Mutating an antibody against PilZ

The target is the pilus assembly protein PilZ from Methylobacterium, possibly a single domain of it: MRENRRGVFRKNAFTFGAVLLDGGEVSCLVWDATEVGAQIEVDGDHVVPDRFPLRVSAGAEPRAAAVAWRRSRRIGIAFEG

The starting antibody Fv, with VH and VL each numbered sequentially, is: VH: EVQLVESGGGLVQPGGSLRLSCAASEFTFSSSIMSWVRQAPGKGLEWVSVIYFDGSIYYADSVKGRFTISRDNSKNTLYLQMNSLRAEDTGVYYCARQRGGYFDYWGQGTLVTVSS VL: DIQMTQSPSSLSASVGDRVTITCQASQDIRDILNWYQQKPGKAPKLLIFDADILETGVPSRFSASGSGTDFTFTISSLQPEDIATYYCHQGKYLPLTFGQGTRLEIK

A model of the two together, with the target as the first chain:
Amino acid sequence: MRENRRGVFRKNAFTFGAVLLDGGEVSCLVWDATEVGAQIEVDGDHVVPDRFPLRVSAGAEPRAAAVAWRRSRRIGIAFEG
Amino acid sequence: EVQLVESGGGLVQPGGSLRLSCAASEFTFSSSIMSWVRQAPGKGLEWVSVIYFDGSIYYADSVKGRFTISRDNSKNTLYLQMNSLRAEDTGVYYCARQRGGYFDYWGQGTLVTVSS
Amino acid sequence: DIQMTQSPSSLSASVGDRVTITCQASQDIRDILNWYQQKPGKAPKLLIFDADILETGVPSRFSASGSGTDFTFTISSLQPEDIATYYCHQGKYLPLTFGQGTRLEIK
């Protein structure tokens, strides 16, 4: 078994998610996800509507999300169900 | 406005223990990510520990095994149990609310002095 | 761990001067870099997150830019109340890490 004492264990402070739109998935970073909401960061060229299904991580089931606030590339969402 | 108020700092001998508290108000504490960040006298900022809303916990290597972060959502309070204290643990301890990879609100800090 | 290196460690400038502080990450952190101001005897205060987004209520004389490993923070016209130590901070990887700080004084 290989011991990696010198290897830096790096863990992302976010997960990779997706905004599901009619034209396909738009990749996003998902921050602060809870049972009730999250903060996401969307790739900069995409216009994200006020409501959309959000997948918070690979393999997660999409959940209906509504925009609570927008700040530049960051979007706060609340889950609707 | 968001308020974070630390308490429990003081003078303690090496090898001793101290428990810090951070009382939170004006936001939904149970869905927050909370961190402790410390600052030795005249030095820079050092992240100490984080607790996520789902109970996941991470520590800086310098405190792992000696410090325990915890939260009580019914009291809107964050805790840091510090055991086996060393002189290098001396500093101001801040609690901070973590959002999206940044700390948007900080408490005033509480001073911990580890000295004979 | 990701090392964050600020330059300079300290500087003095006159009121009205343009002040520039740089921060370098030891590996790519995209734009997940934040700037804090800490006035003497006070807690840090968030000024800028995500490399270039001003926090609400922060004066427009503060700005920042960068991505990847190289980041810049600018005060366009220094004011007396800007005396502080400024810290960069990467939020991409645990453990979260800060630069060593830049102490800014008025000449």

All structures and effects described here come from computation, not from experiment.

Is G to P at VH position 101 an improvement over the starting design? No, it is a predicted step backward. Proline stiffens the backbone here in CDR-H3, but neither version can be placed reliably on the target, so contacts offer no explanation.

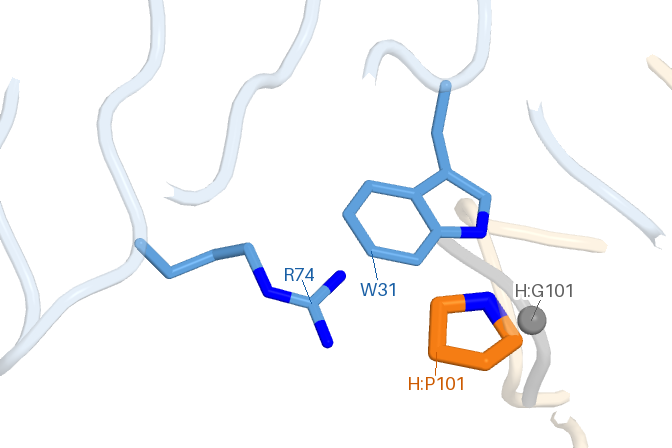
G to P at VH position 101 with target W31 and R74, showing the old residue in gray, the new in orange and the target's in blue. Throughout, dashed lines are the polar contacts of just the one model drawn; only those that persist from model to model count as bonds in the text.

Does Q to N at VH position 98 tighten binding? No, predicted binding is essentially unchanged. The shorter CDR-H3 amide finds no consistent partner on the target, and the starting design remains the parent sequence.

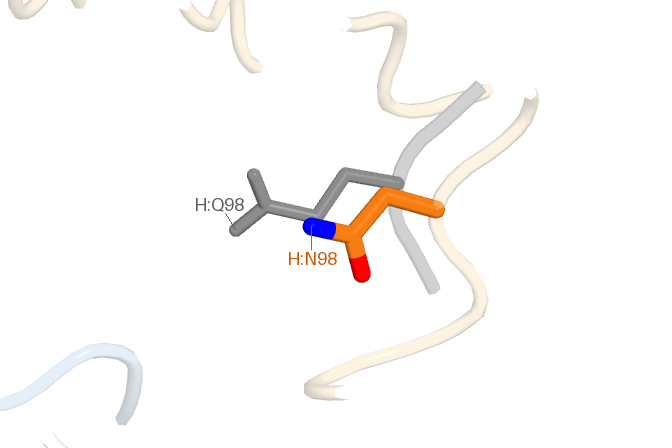
Q to N at VH position 98, with no target residue near enough to draw.

Does it damage the interface to combine R to Y at VH position 99, G to T at VH position 100 and L to Q at VL position 54? Yes, binding is expected to suffer. The docking stays uncertain, and the CDR-H3 and CDR-L2 effects cannot be separated.

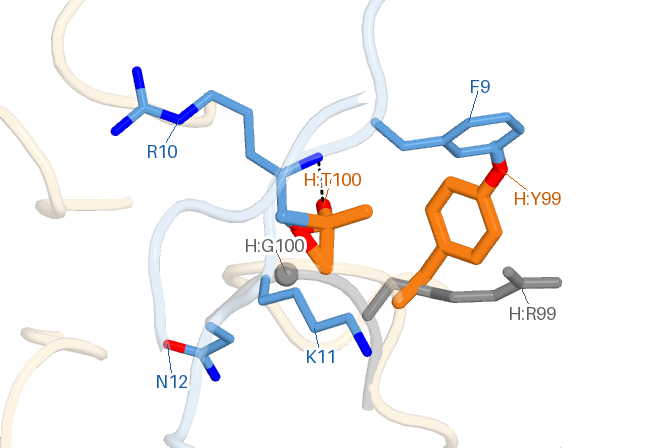
R to Y at VH position 99 and G to T at VH position 100, overlaid near target F9, R10, K11 and N12.

Does Y to D at VH position 58 improve on the parent sequence? No, it is predicted to be on par. The acid replacing this CDR-H2 ring makes no lasting target contact and is not kept.

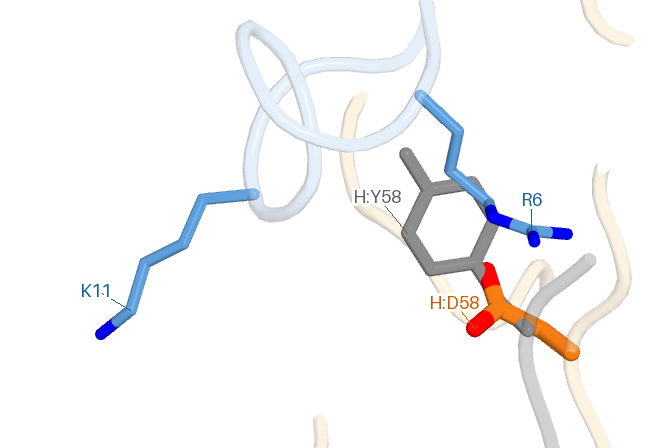
Y to D at VH position 58, with target R6 and K11.

Does the antibody bind more tightly with G to V at VH position 100? No, modelled binding is weaker. Branched valine may restrict CDR-H3, though without a dependable docking that is a guess.

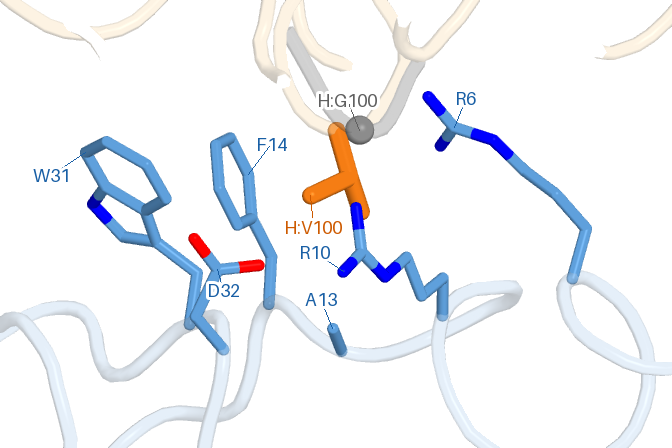
G to V at VH position 100, overlaid near target F14, W31 and D32.

Is the interface harmed by Y to F at VH position 52, D to Y at VL position 52 and T to D at VL position 56 together? Yes, predicted binding suffers. CDR-H2 loses a hydroxyl and CDR-L2 has an acid relocated, but the complex is too uncertain to show what matters.

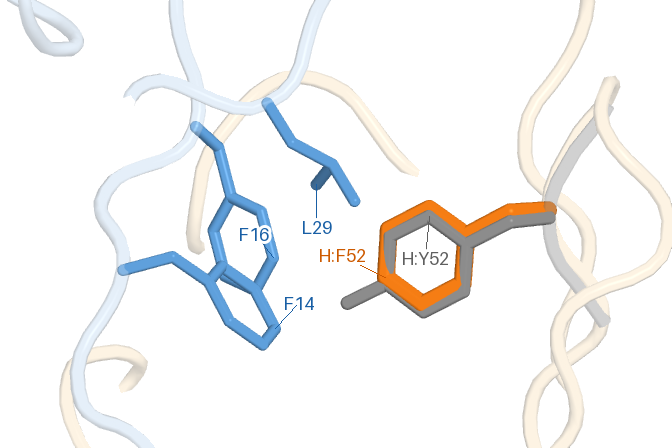
Y to F at VH position 52, overlaid near target F14, F16 and L29.

Is Y to K at VH position 102 an improvement? Yes, a predicted improvement, and it joins the parent sequence. The antibody now takes a defined position on the target, although the lysine itself has no regular partner there. It may act indirectly, through the shape of CDR-H3.

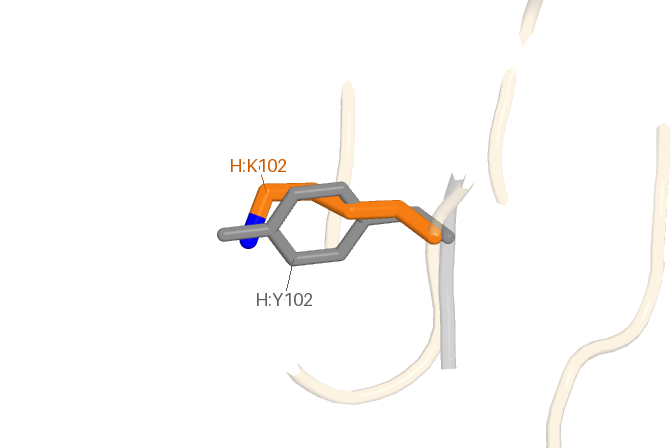
Y to K at VH position 102, overlaid, with no target residue near enough to draw.

Does Y to S at VH position 52 give tighter binding? No, predicted binding is far weaker. The tyrosine rests against target A13 and hydrogen bonds to its backbone. Serine is probably too short to do either, and the docking becomes uncertain.

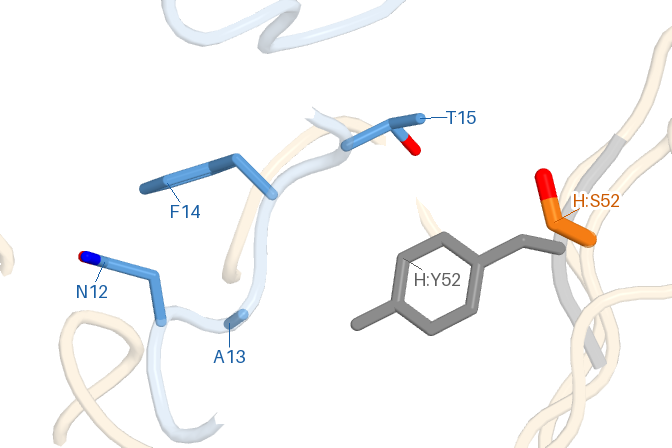
Y to S at VH position 52, overlaid near target N12, A13, F14 and T15.

Does F to M at VH position 53 damage the interface? Yes, binding is expected to suffer. This CDR-H2 ring lies against target T15, V30, D32 and A33, whereas the methionine variant has no clear placement. That strand surface seems to prefer a flat ring to a flexible chain.

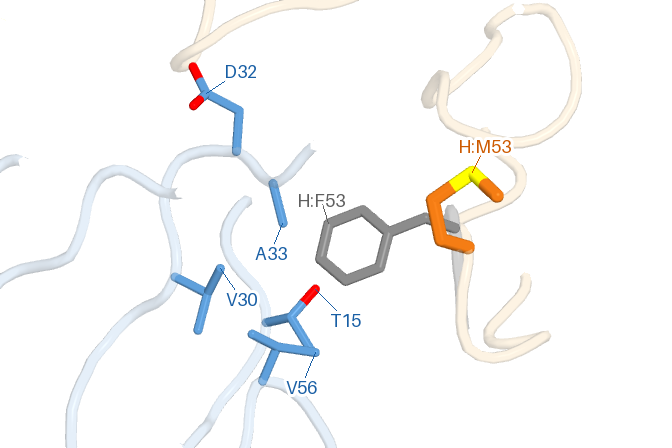
F to M at VH position 53, overlaid near target T15, V30, D32 and A33.

Is it an improvement to combine G to F at VH position 100, I to W at VL position 32 and I to E at VL position 53? No, it is a large predicted step backward. In the parent sequence, the VH G100 backbone hydrogen bonds to target D32, VL I32 nestles against target F14 and W31, and VL I53 grazes target R71. The variant docks unreliably, perhaps crowded by its new rings, though no mutation is isolated.

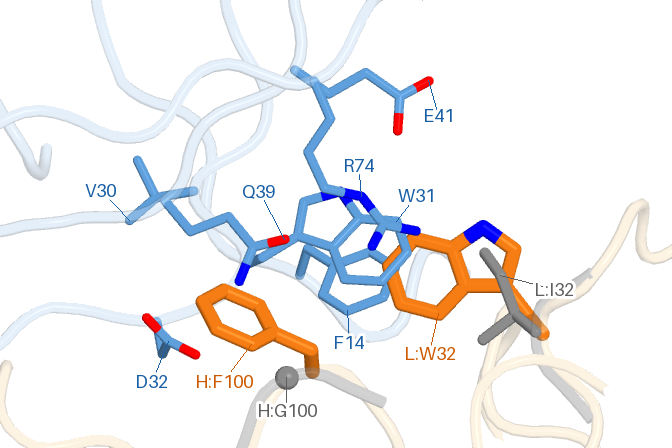
G to F at VH position 100 and I to W at VL position 32, overlaid near target F14, W31 and D32.

Does Y to N at VH position 58 tighten binding? Yes, it is predicted to bind more tightly, and the mutation is kept. The tyrosine only brushes target R10, while asparagine hydrogen bonds to target K11, suggesting that a compact amide suits this polar loop. The earlier aspartate brought no gain, but in a different parent sequence.

Elsewhere, VH T28, VH Y52 and VL I2 gain contact with target E35, T15 and R10, respectively, and VH F53 leaves T15. Target R74 loses both a salt bridge to VL D31 and a like-charged neighbor, VL R30.

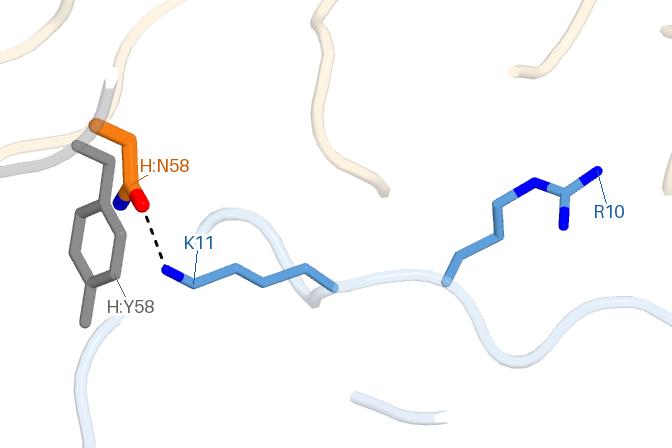
Y to N at VH position 58, with target R10 and K11.

Do G to W at VH position 100, I to E at VL position 32 and L to Q at VL position 94 together hurt the interface? Yes, predicted binding suffers badly. Beforehand, VH G100 hydrogen bonds to target D32, VL I32 leans on target W31, and VL L94 lies against target K11 and A13, pairing backbones with K11. Afterward there is no trustworthy docking. Added bulk, lost hydrophobic contact or both could be responsible.

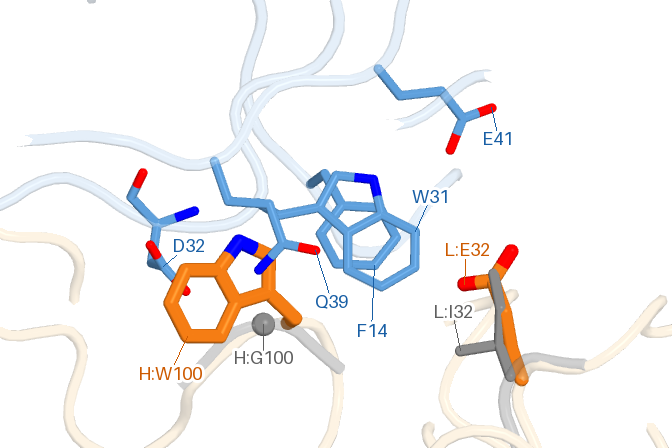
G to W at VH position 100 and I to E at VL position 32, overlaid near target F14, W31 and D32.

Is G to P at VH position 101 an improvement over the current parent sequence? Yes, it is a computed improvement and is carried forward. Glycine skims target F14 and W31, whereas proline's nonpolar ring sits against both aromatics. VL I32 also regains target F14, while VH T28 leaves target E35. The same mutation lost ground in the first trial, so its benefit probably depends on the loop already facing this patch.

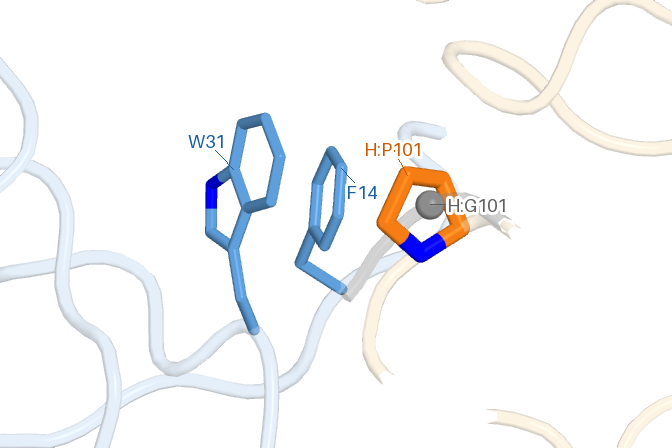
G to P at VH position 101, with target F14 and W31.

Does Y to E at VH position 52 strengthen binding? No, modelled binding is much weaker. The tyrosine covers target A13 and T15 and hydrogen bonds to the A13 backbone, while glutamate leaves the docking unresolved. As with serine, polarity without the ring appears insufficient.

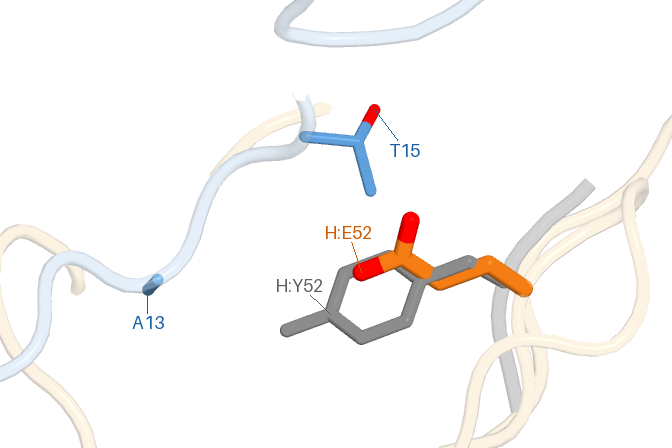
Y to E at VH position 52, overlaid near target A13 and T15.

Does L to Y at VL position 94 damage the interface? Yes, binding is expected to suffer greatly. The larger CDR-L3 residue spreads along target R10 through A13 but loses leucine's backbone hydrogen bond to K11, and the antibody shifts. VH D54 gains a salt bridge to target R10 and VH S56 meets target V8, but VH Y52 moves to R10, abandoning its A13 hydrogen bond and its hold on A13 and T15. The new contacts apparently cannot replace the old.

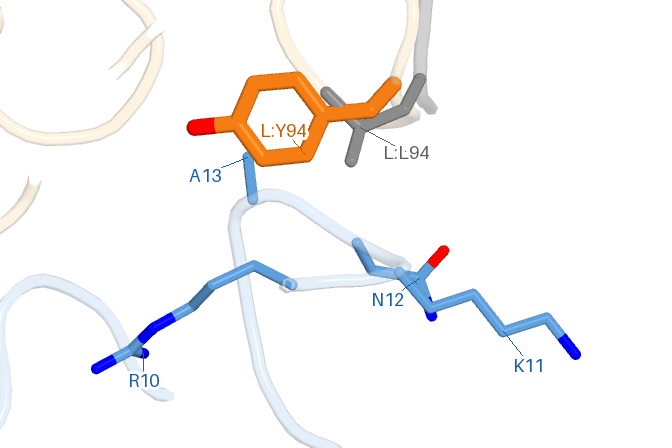
L to Y at VL position 94, overlaid near target R10, K11, N12 and A13.

Does F to N at VH position 53 improve on the parent sequence? No, the prediction is a large step backward. Phenylalanine covers target V30, D32 and A33, and with asparagine no convincing placement emerges. Together with methionine, this suggests that the partly nonpolar patch favors an aromatic ring.

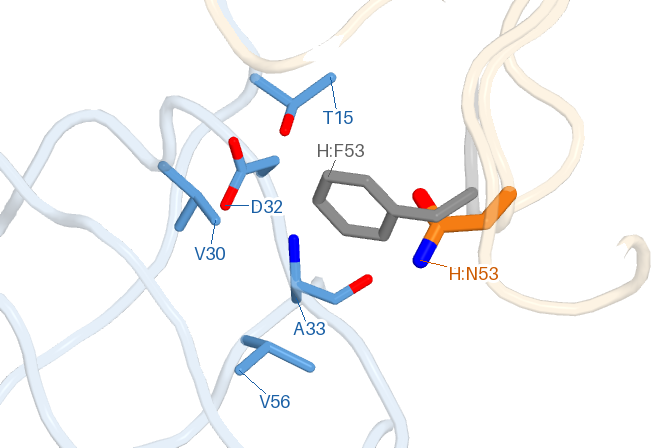
F to N at VH position 53, overlaid near target V30, D32, A33 and V56.

Is binding tighter with I to N at VH position 33, G to P at VL position 91 and K to L at VL position 92? Yes, it is predicted to be tighter, and all three are kept. In CDR-H1, VH N33 trades isoleucine's contact with target D32 for a hydrogen bond to the target W31 backbone. In CDR-L3, VL L92 keeps lysine's backbone pairing with target A13 and adds nonpolar contact with W31, while VL P91, like glycine, only grazes target A13 and F14.

Meanwhile, VH F53 exchanges target D32 for V56, VL D28 gains a backbone hydrogen bond to target R10, and VH P101 and VL I32 release target F14. The new W31 contacts may explain the gain, but no single mutation can be credited.

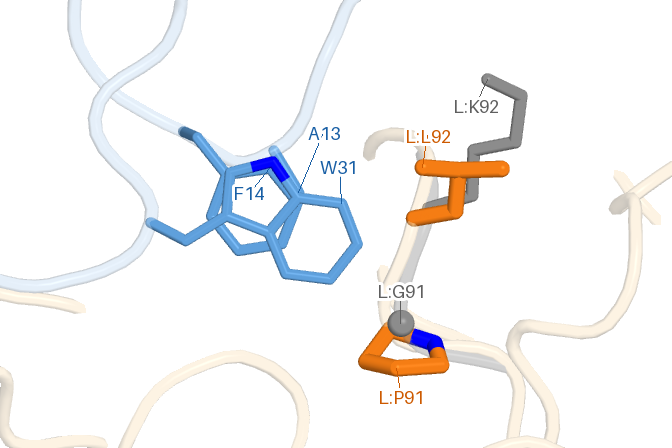
G to P at VL position 91 and K to L at VL position 92, with target A13, F14 and W31.

The best design carries VH N33, N58, P101 and K102 with VL P91 and L92. It is predicted to bind far better than the start, with moderate confidence in its interface: VH: EVQLVESGGGLVQPGGSLRLSCAASEFTFSSSNMSWVRQAPGKGLEWVSVIYFDGSINYADSVKGRFTISRDNSKNTLYLQMNSLRAEDTGVYYCARQRGPKFDYWGQGTLVTVSS VL: DIQMTQSPSSLSASVGDRVTITCQASQDIRDILNWYQQKPGKAPKLLIFDADILETGVPSRFSASGSGTDFTFTISSLQPEDIATYYCHQPLYLPLTFGQGTRLEIK

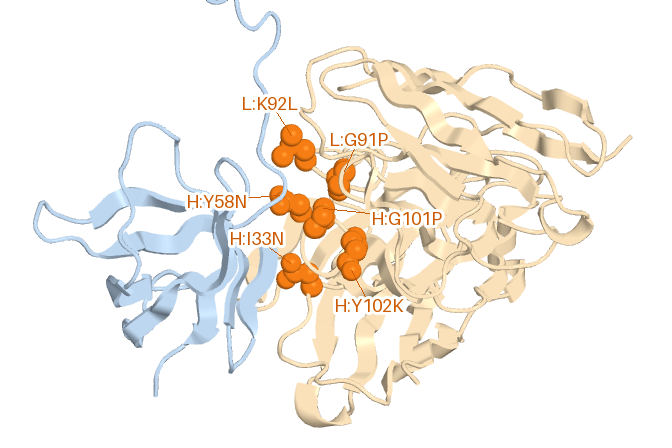
The final complex, with the target pale blue, the antibody pale orange and the mutated side chains as orange spheres.

Against this target, the predictions favor a binder that hydrogen bonds along the R10 to A13 loop and surrounds W31 with modest nonpolar side chains. The loop is held by tyrosine at VH 52, asparagine at VH 58 and the backbones of leucines at VL 92 and 94. Target W31 meets VH P101, VL I32 and VL L92, with the small polar VH N33 reaching its backbone. An aromatic ring at VH 53 covers target V30, A33 and V56, while VL R30, D31 and D50 form salt bridges to target E41, R71 and R74, respectively.

The predictions argue against removing the rings at VH 52 and 53 or putting a bulky tyrosine at VL 94. They also favor keeping glycine at VH 100, beside target D32, although most replacements there came with other mutations. Lysine is preferred to tyrosine at VH 102, even without a direct hold on the target.